A tryptophan flanked by glutamates sat at one end of the site, in the C-terminal tail of the target, a DUF1858 domain-containing protein from Bacillota. The binder was a nanobody, numbered sequentially here. All structures and shifts in binding were computed, and none was checked by experiment.

Target sequence: MSEKKGETITGSWPIFRVLQIYPEAREVFQNHGMPCSDCMASVNESIAQGARMHGLDLTKLLVDLNNLWEGE

Starting nanobody: QVQLQESGGGTVQPGGSLKLSCSAAPEIRSKIKFMGWFRQAPGQEREFVAGISRKRGNTYYADSVKGRFTISRDNAMNAVYLQMNSVKAEDTAVYYCAANTRGISLLDAEGYDYWGQGTQVTVSS

The predicted pose of the binder on its target:
């Protein structure tokens, strides 16, 4: 099942897919300590893999990501 | 000037129930993207308890309170509530209402721009 706008973002989602659907996610990743340049370093890297690589709290990251579209 | 006002704190027996309320001043209501309850026991850091998003009403809970506490809100985020059921001694703390206007760092106290003064909840036999 491909990732779609409006669906719950999970740790298994590729980072590039989140950025395609929600460009504003770049600021969320950067705020948590995952610079946009690192987000693009590995095609198909998942959110969980990126969080682990950068020592980030996956739960906190996913809560922020899943609330990106509150303004819509 | 008070931007967030908590009420409903008090003493409750273990296993009992208590409902906390928090009202937001009109001038901040349109800025709020997420409301949270935090708590702090003596000698501890403030910890996230529960939160609710403005538009969709998505709710989030700390593991320690899941299934026992329920966060809710009125229609315009004028007020949020924390229903505390099956309370335990470990729930004794000052409970703070907080508002996040940036939409990020939703589970961290450092992400919140406005704070209430706190209301004491004491669980004792």
């Amino acid at each position: 099942m491909s990732e779609k706008k409006g669906e719950t973002i999970t740790g298994s989602w590729p980072i590039f897919r989140v950025l395609q659907i929600y460009p504003e996610a770049r600021e969320v990743f950067q705020n948590h300590g995952m610079p946009c340049s690192d987000c693009m370093a590995s095609v198909n890297e998942s959110i969980a893999q990126g969080a682990r690589m950068h020592g980030l709290d996956l739960t906190k990251l996913l809560v922020d990501l899943n609330n990106l579209w509150e303004g819509e | 000037q008070v931007q967030l006002q908590e009420s409903g704190g008090g003493t409750v027996q273990p296993g009992g129930s208590l409902k906390l309320s928090c009202s937001a001043a009109p001038e901040i209501r349109s800025k709020i993207k997420f409301m949270g309850w935090f708590r702090q026991a003596p000698g501890q850091e403030r910890e996230f308890v529960a939160g609710i998003s403005r538009k969709r009403g998505n709710t989030y809970y700390a593991d320690s309170v899941k299934g026992r506490f329920t966060i809710s809100r009125d229609n315009a985020m004028n007020a949020v509530y924390l229903q505390m059921n099956s309370v335990k001694a470990e729930d004794t703390a000052v409970y703070y209402c907080a508002a996040n206007t940036r939409g990020i760092s939703l589970l961290d106290a450092e992400g919140y721009d406005y704070w209430g003064q706190g209301t004491q909840v004491t669980v004792s036999s």

Initially, the binder's CDR2 met the target's Trp69 and Glu70 and the helical Val63 and Asn67. CDR3 lay across the target's helices, touching Val28, Asn31 and residues from Thr59 to Asn67.

## Trial 1: position 103

Leucine in place of Gly103, in CDR3, outperformed the starting design in silico. Glycine had made no steady contact, whereas leucine packed against the target's Glu70, plausibly adding buried surface. The binder's Phe34 and Arg54 also gained contacts, though Ile104 loosened. Leu103 was carried forward.

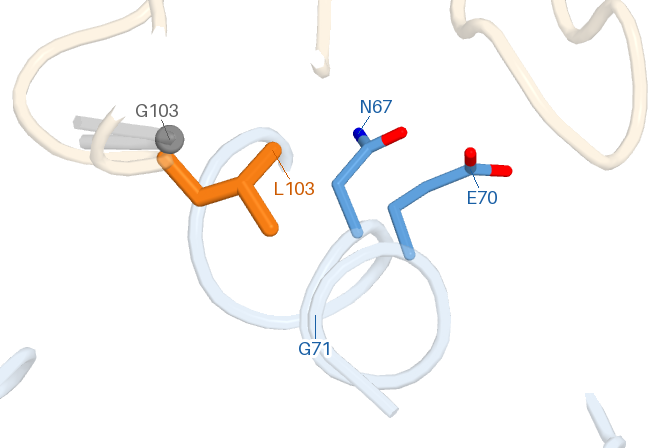
Leucine in place of Gly103 near Asn67, Glu70 and Gly71, with the old side chain gray, the new one orange and target residues blue. In every panel, a dashed line is a polar contact in that particular model; the discussion ignores those that don't recur across predictions.

## Trial 2: positions 56 and 106

Leucine in place of Arg56, with threonine in place of Leu106, was computed to be highly unfavorable. No reliable pose emerged. Arg56 had rested on the target's Trp69, and Leu106 on its Val63, Asp64 and Asn67; either loss could have been responsible.

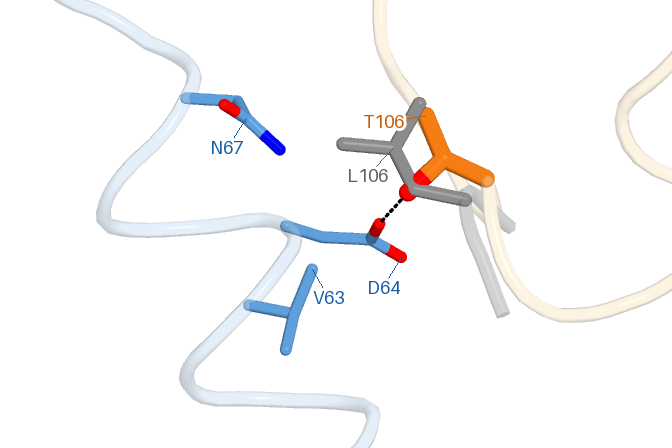
Threonine in place of Leu106, beside the target's Val63, Asp64 and Asn67.

## Trial 3: positions 103 and 106

Proline in place of Leu103 and glycine in place of Leu106 underperformed badly in silico, leaving the binding mode uncertain. The pair removed two leucines that had covered the target from Val63 to Glu70, and may also have reshaped CDR3.

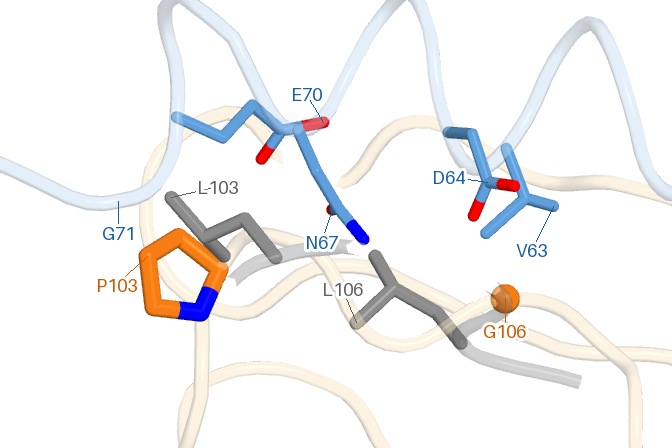
Proline at 103 and glycine at 106, with the target's Val63, Asp64, Asn67 and Glu70.

## Trial 4: positions 103 and 104

Tyrosine in place of Leu103, together with leucine in place of Ile104, was computed to be unfavorable. Tyrosine spread over the target's Asn67, Glu70 and Gly71. Leucine reached its Glu27 and Val28, where isoleucine had only grazed Asn31 and Asp64. The binder's Arg54 lost a backbone hydrogen bond to Glu70, but the contacts gave no clear explanation.

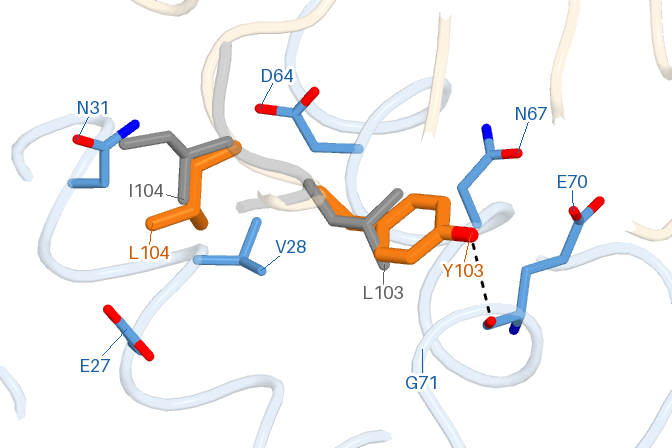
Tyrosine at 103 and leucine at 104, with the target's Glu27, Val28, Asn67 and Glu70.

## Trial 5: position 55

Arginine in place of Lys55, in CDR2, made no appreciable difference in silico. Both long, positive side chains packed on the target's Glu70, and both residues hydrogen-bonded to Glu70 and the backbone of Glu72. Lysine stayed.

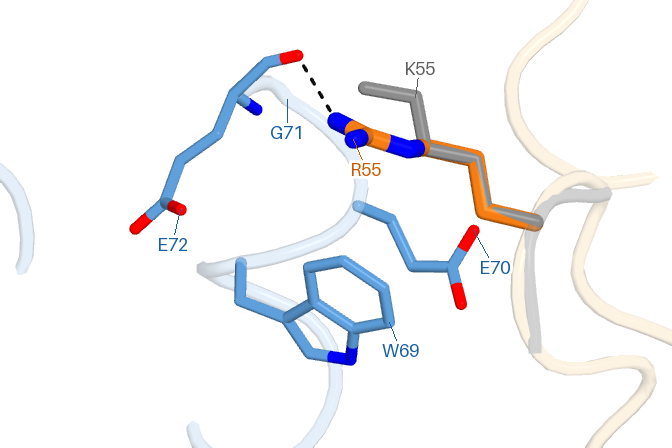
Arginine in place of Lys55, near the target's Trp69, Glu70 and Glu72.

## Trial 6: position 107

With valine in place of Leu107, the design underperformed severely in silico. Leucine had lain against the target's Thr59, Lys60 and Val63, and the variant could not be placed reliably. Valine, shorter and branched nearer the backbone, probably could not fill that patch.

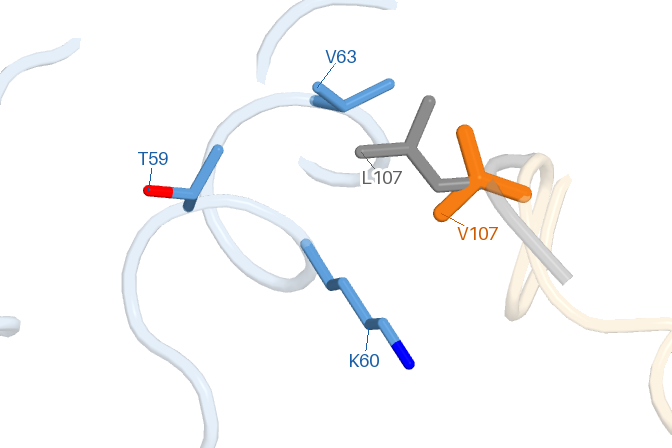
Valine in place of Leu107, facing the target's Thr59, Lys60 and Val63.

## Trial 7: positions 54 and 106

Lysine in place of Arg54 and tryptophan in place of Leu106 were computed to be strongly unfavorable, with no credible complex. Arg54 had bonded to the target's Glu70 through its backbone, which lysine could also do. Crowding by tryptophan near the target's Val63 and Asn67 therefore seemed the likelier cause, though it was not isolated.

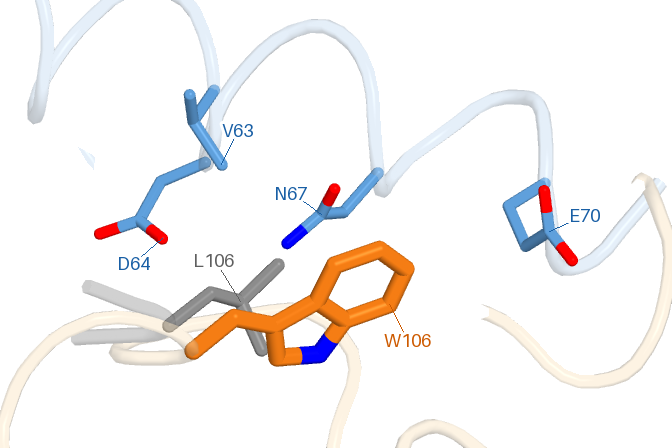
Tryptophan in place of Leu106, with the target's Val63, Asp64, Asn67 and Glu70.

## Trial 8: positions 55 and 104

Arginine in place of Lys55, now with leucine in place of Ile104, outperformed the best design so far in silico. Leucine packed on the target's Glu27, Val28 and Asn31, and arginine added a hydrogen bond to the backbone of its Trp69. Since arginine alone had been neutral, leucine's better reach probably mattered, which also cast suspicion on Tyr103 in trial 4. Both edits were kept.

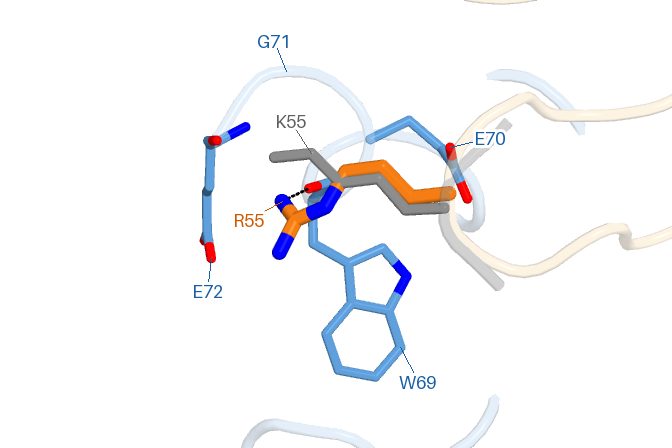
Arginine in place of Lys55, alongside the target's Trp69, Glu70, Gly71 and Glu72.

## Trial 9: positions 53 and 107

Arginine in place of Ser53, plus proline in place of Leu107, underperformed by a wide margin in silico. No dependable pose was found. Arginine might not have fitted where the small serine bonded to the target's Glu70, and proline gave up leucine's reach across Thr59, Lys60 and Val63.

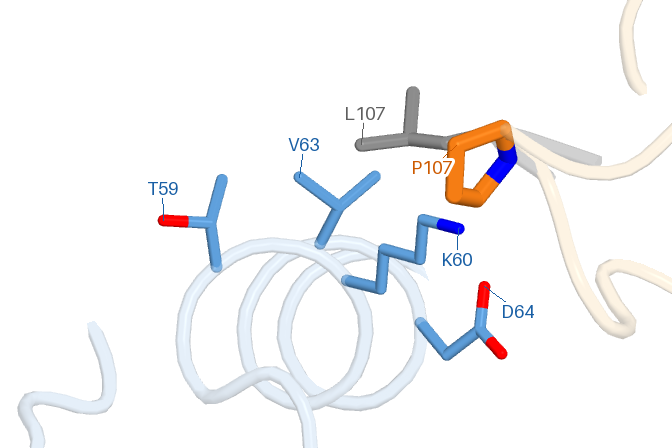
Proline in place of Leu107, laid onto the earlier design's pose near the target's Thr59, Lys60 and Val63.

## Trial 10: positions 55 and 104

Tyrosine in place of Arg55 and phenylalanine in place of Leu104 were computed to be unfavorable. Tyrosine held on to the target's Glu70 but lost the hydrogen bonds to the Trp69 and Glu72 backbones. Phenylalanine left the target's Glu27 and Val28, merely brushing Asn31. Either retreat could have accounted for the result.

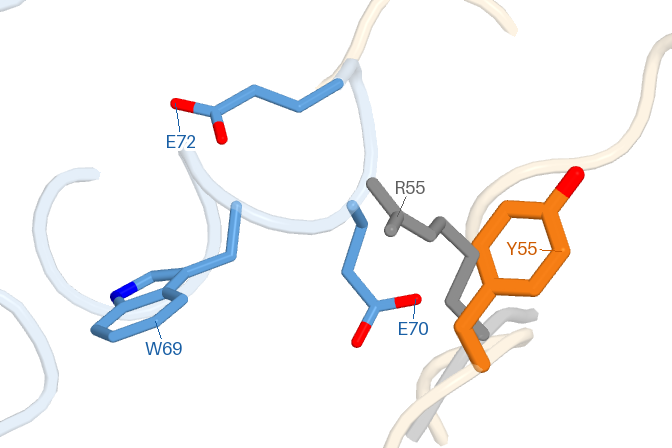
Tyrosine in place of Arg55, by the target's Trp69, Glu70 and Glu72.

## Trial 11: position 107

Phenylalanine in place of Leu107 underperformed heavily in silico and yielded no trustworthy pose. Both a smaller and a larger hydrophobic residue had now fared poorly, suggesting that the target's Thr59, Lys60 and Val63 suited leucine's particular shape.

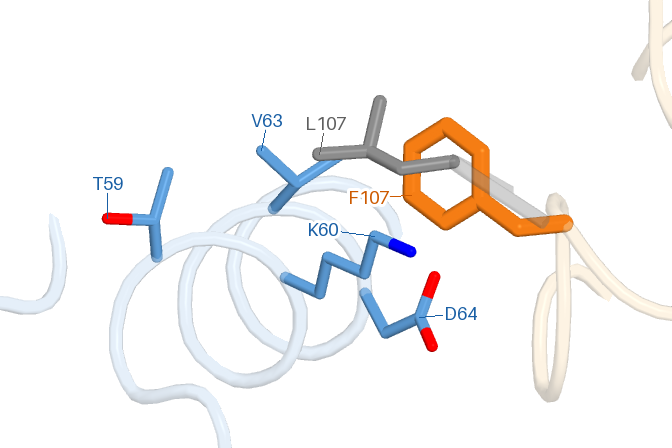
Phenylalanine in place of Leu107, opposite the target's Thr59, Lys60, Val63 and Asp64.

## Trial 12: positions 53 and 105

Asparagine in place of Ser53, combined with arginine in place of Ser105, was computed to be favorable. Position 53 switched its hydrogen bond from the target's Glu70 to Asn67, and the binder's Lys33 formed a salt bridge with Glu70. Where Ser105 had bonded to the target's Asn31, arginine packed on Asn31 and His32 and hydrogen-bonded to His32. These gains apparently outweighed arginine's closeness to the target's positive Lys60 and some lost CDR2 hydrogen bonds. Both edits were carried forward.

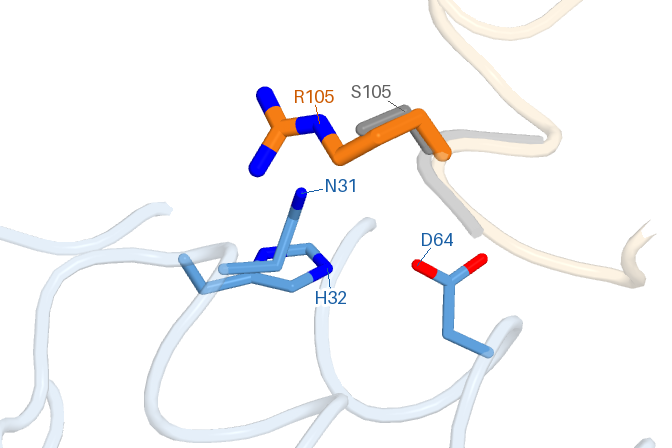
Arginine in place of Ser105, with the target's Asn31, His32 and Asp64.

## Trial 13: positions 60 and 107

Asparagine in place of Tyr60 and tryptophan in place of Leu107 greatly underperformed the best design so far in silico. The pose was unresolved. The edits removed a CDR2 ring that had covered the target's Val63 and Asn67, and put even more bulk where phenylalanine had fared poorly.

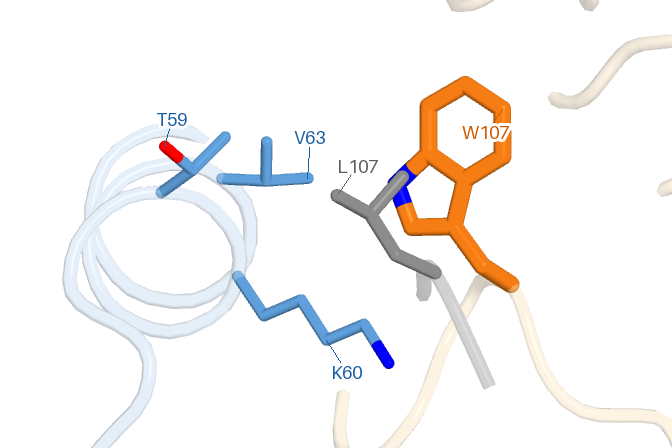
Tryptophan in place of Leu107, near the target's Thr59, Lys60 and Val63.

## Trial 14: position 106

Phenylalanine in place of Leu106 was computed to be very unfavorable, with no convincing pose. Leucine had packed on the target's Val63 and Asn67 while its backbone bonded to Asp64. This lone edit suggested a close fit to leucine, consistent with the earlier paired edits here.

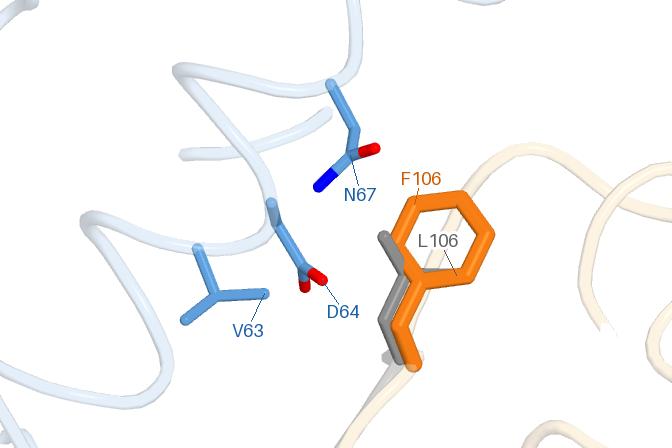
Phenylalanine in place of Leu106, next to the target's Val63, Asp64 and Asn67.

## Trial 15: position 60

The design with aspartate in place of Tyr60 underperformed in silico. Aspartate still touched the target's Val63 and hydrogen-bonded to Asn67, but no longer packed on Asn67, and the binder's Arg55 lost contacts with Glu70. The smaller surface, or a negative charge facing an acidic target, may have been the cost.

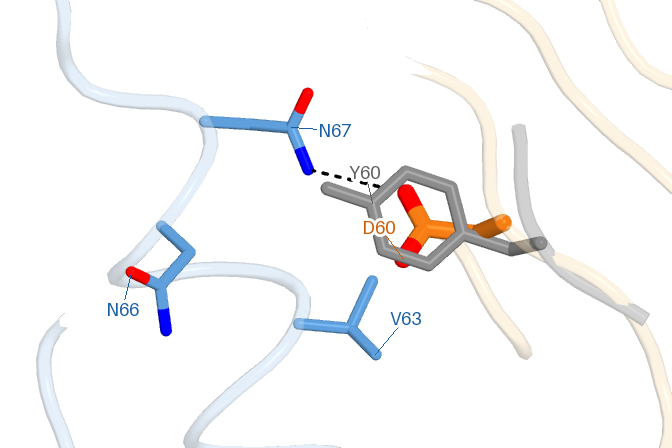
Aspartate in place of Tyr60, with the target's Val63, Asn66 and Asn67.

## Trial 16: position 105

Threonine in place of Arg105 was computed to be sharply unfavorable. It kept the backbone bond to the target's Asp64 and hydrogen-bonded to Asn31, but lost His32. The binder's Lys33 also lost its salt bridge, so arginine's reach may have steadied the wider interface.

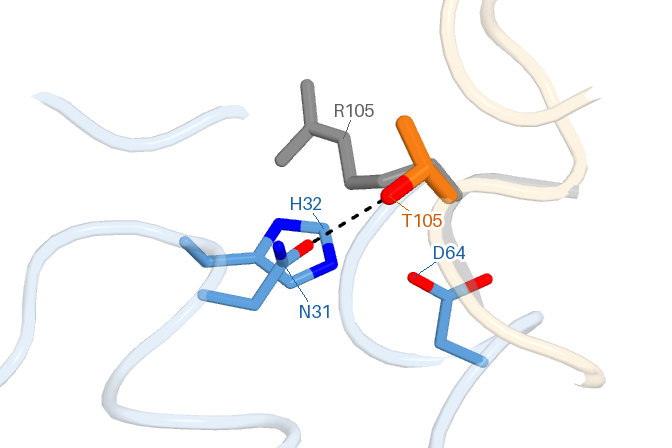
Threonine in place of Arg105, beside the target's Asn31, His32 and Asp64.

## Trial 17: positions 53 and 105

Serine in place of Asn53, with glycine in place of Arg105, underperformed in silico. Serine returned to the target's Glu70, glycine kept only the backbone bond to Asp64, and the binder's Lys33 salt bridge disappeared. The drop was smaller than with threonine, for reasons the contacts did not settle.

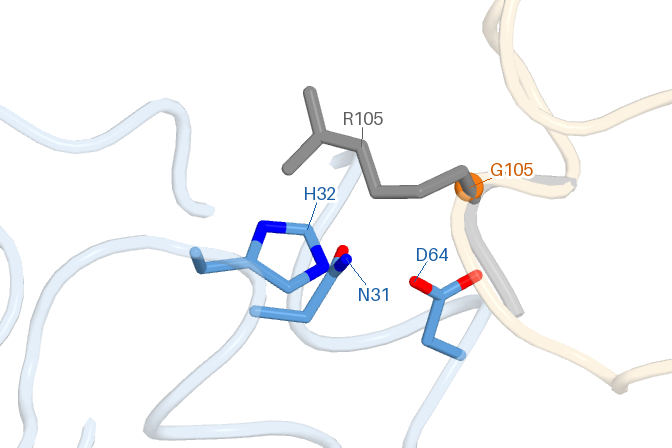
Glycine in place of Arg105, near the target's Asn31, His32 and Asp64.

## What the target wanted

The best design overall came from trial 12 and carried Asn53, Arg55, Leu103, Leu104 and Arg105. It far outperformed the start in silico, with a confidently predicted interface.

Final nanobody: QVQLQESGGGTVQPGGSLKLSCSAAPEIRSKIKFMGWFRQAPGQEREFVAGINRRRGNTYYADSVKGRFTISRDNAMNAVYLQMNSVKAEDTAVYYCAANTRLLRLLDAEGYDYWGQGTQVTVSS

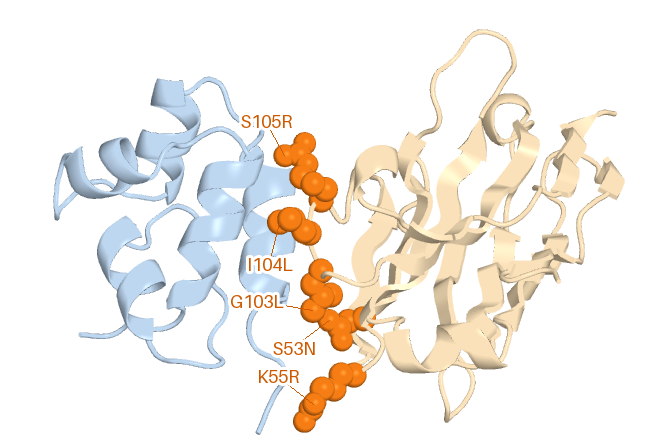
The final complex, target pale blue and binder pale orange, with side chains that differ from the start as orange spheres.

The predictions favored leucines at binder positions 106 and 107, packed around the target's Val63, with Tyr60 alongside and Asp108 paired with the target's Lys60. They favored leucine at 104 toward Val28 and Asn31, and a long arginine at 105 reaching His32. Leucine also helped at 103, although it had no steady contact in the final model. The target's tail, around Trp69 and Glu70, was met by the positive Lys33, Arg55 and Arg56, while Asn53 bonded to its Asn67; these residues' separate contributions remained uncertain.

The predictions argued most strongly against replacing Leu106 or Leu107, whether with smaller or aromatic residues, and against shortening Arg105. Aspartate at 60 was also disfavored, as were aromatics at 55, 103 and 104, though those were tried only in pairs of edits.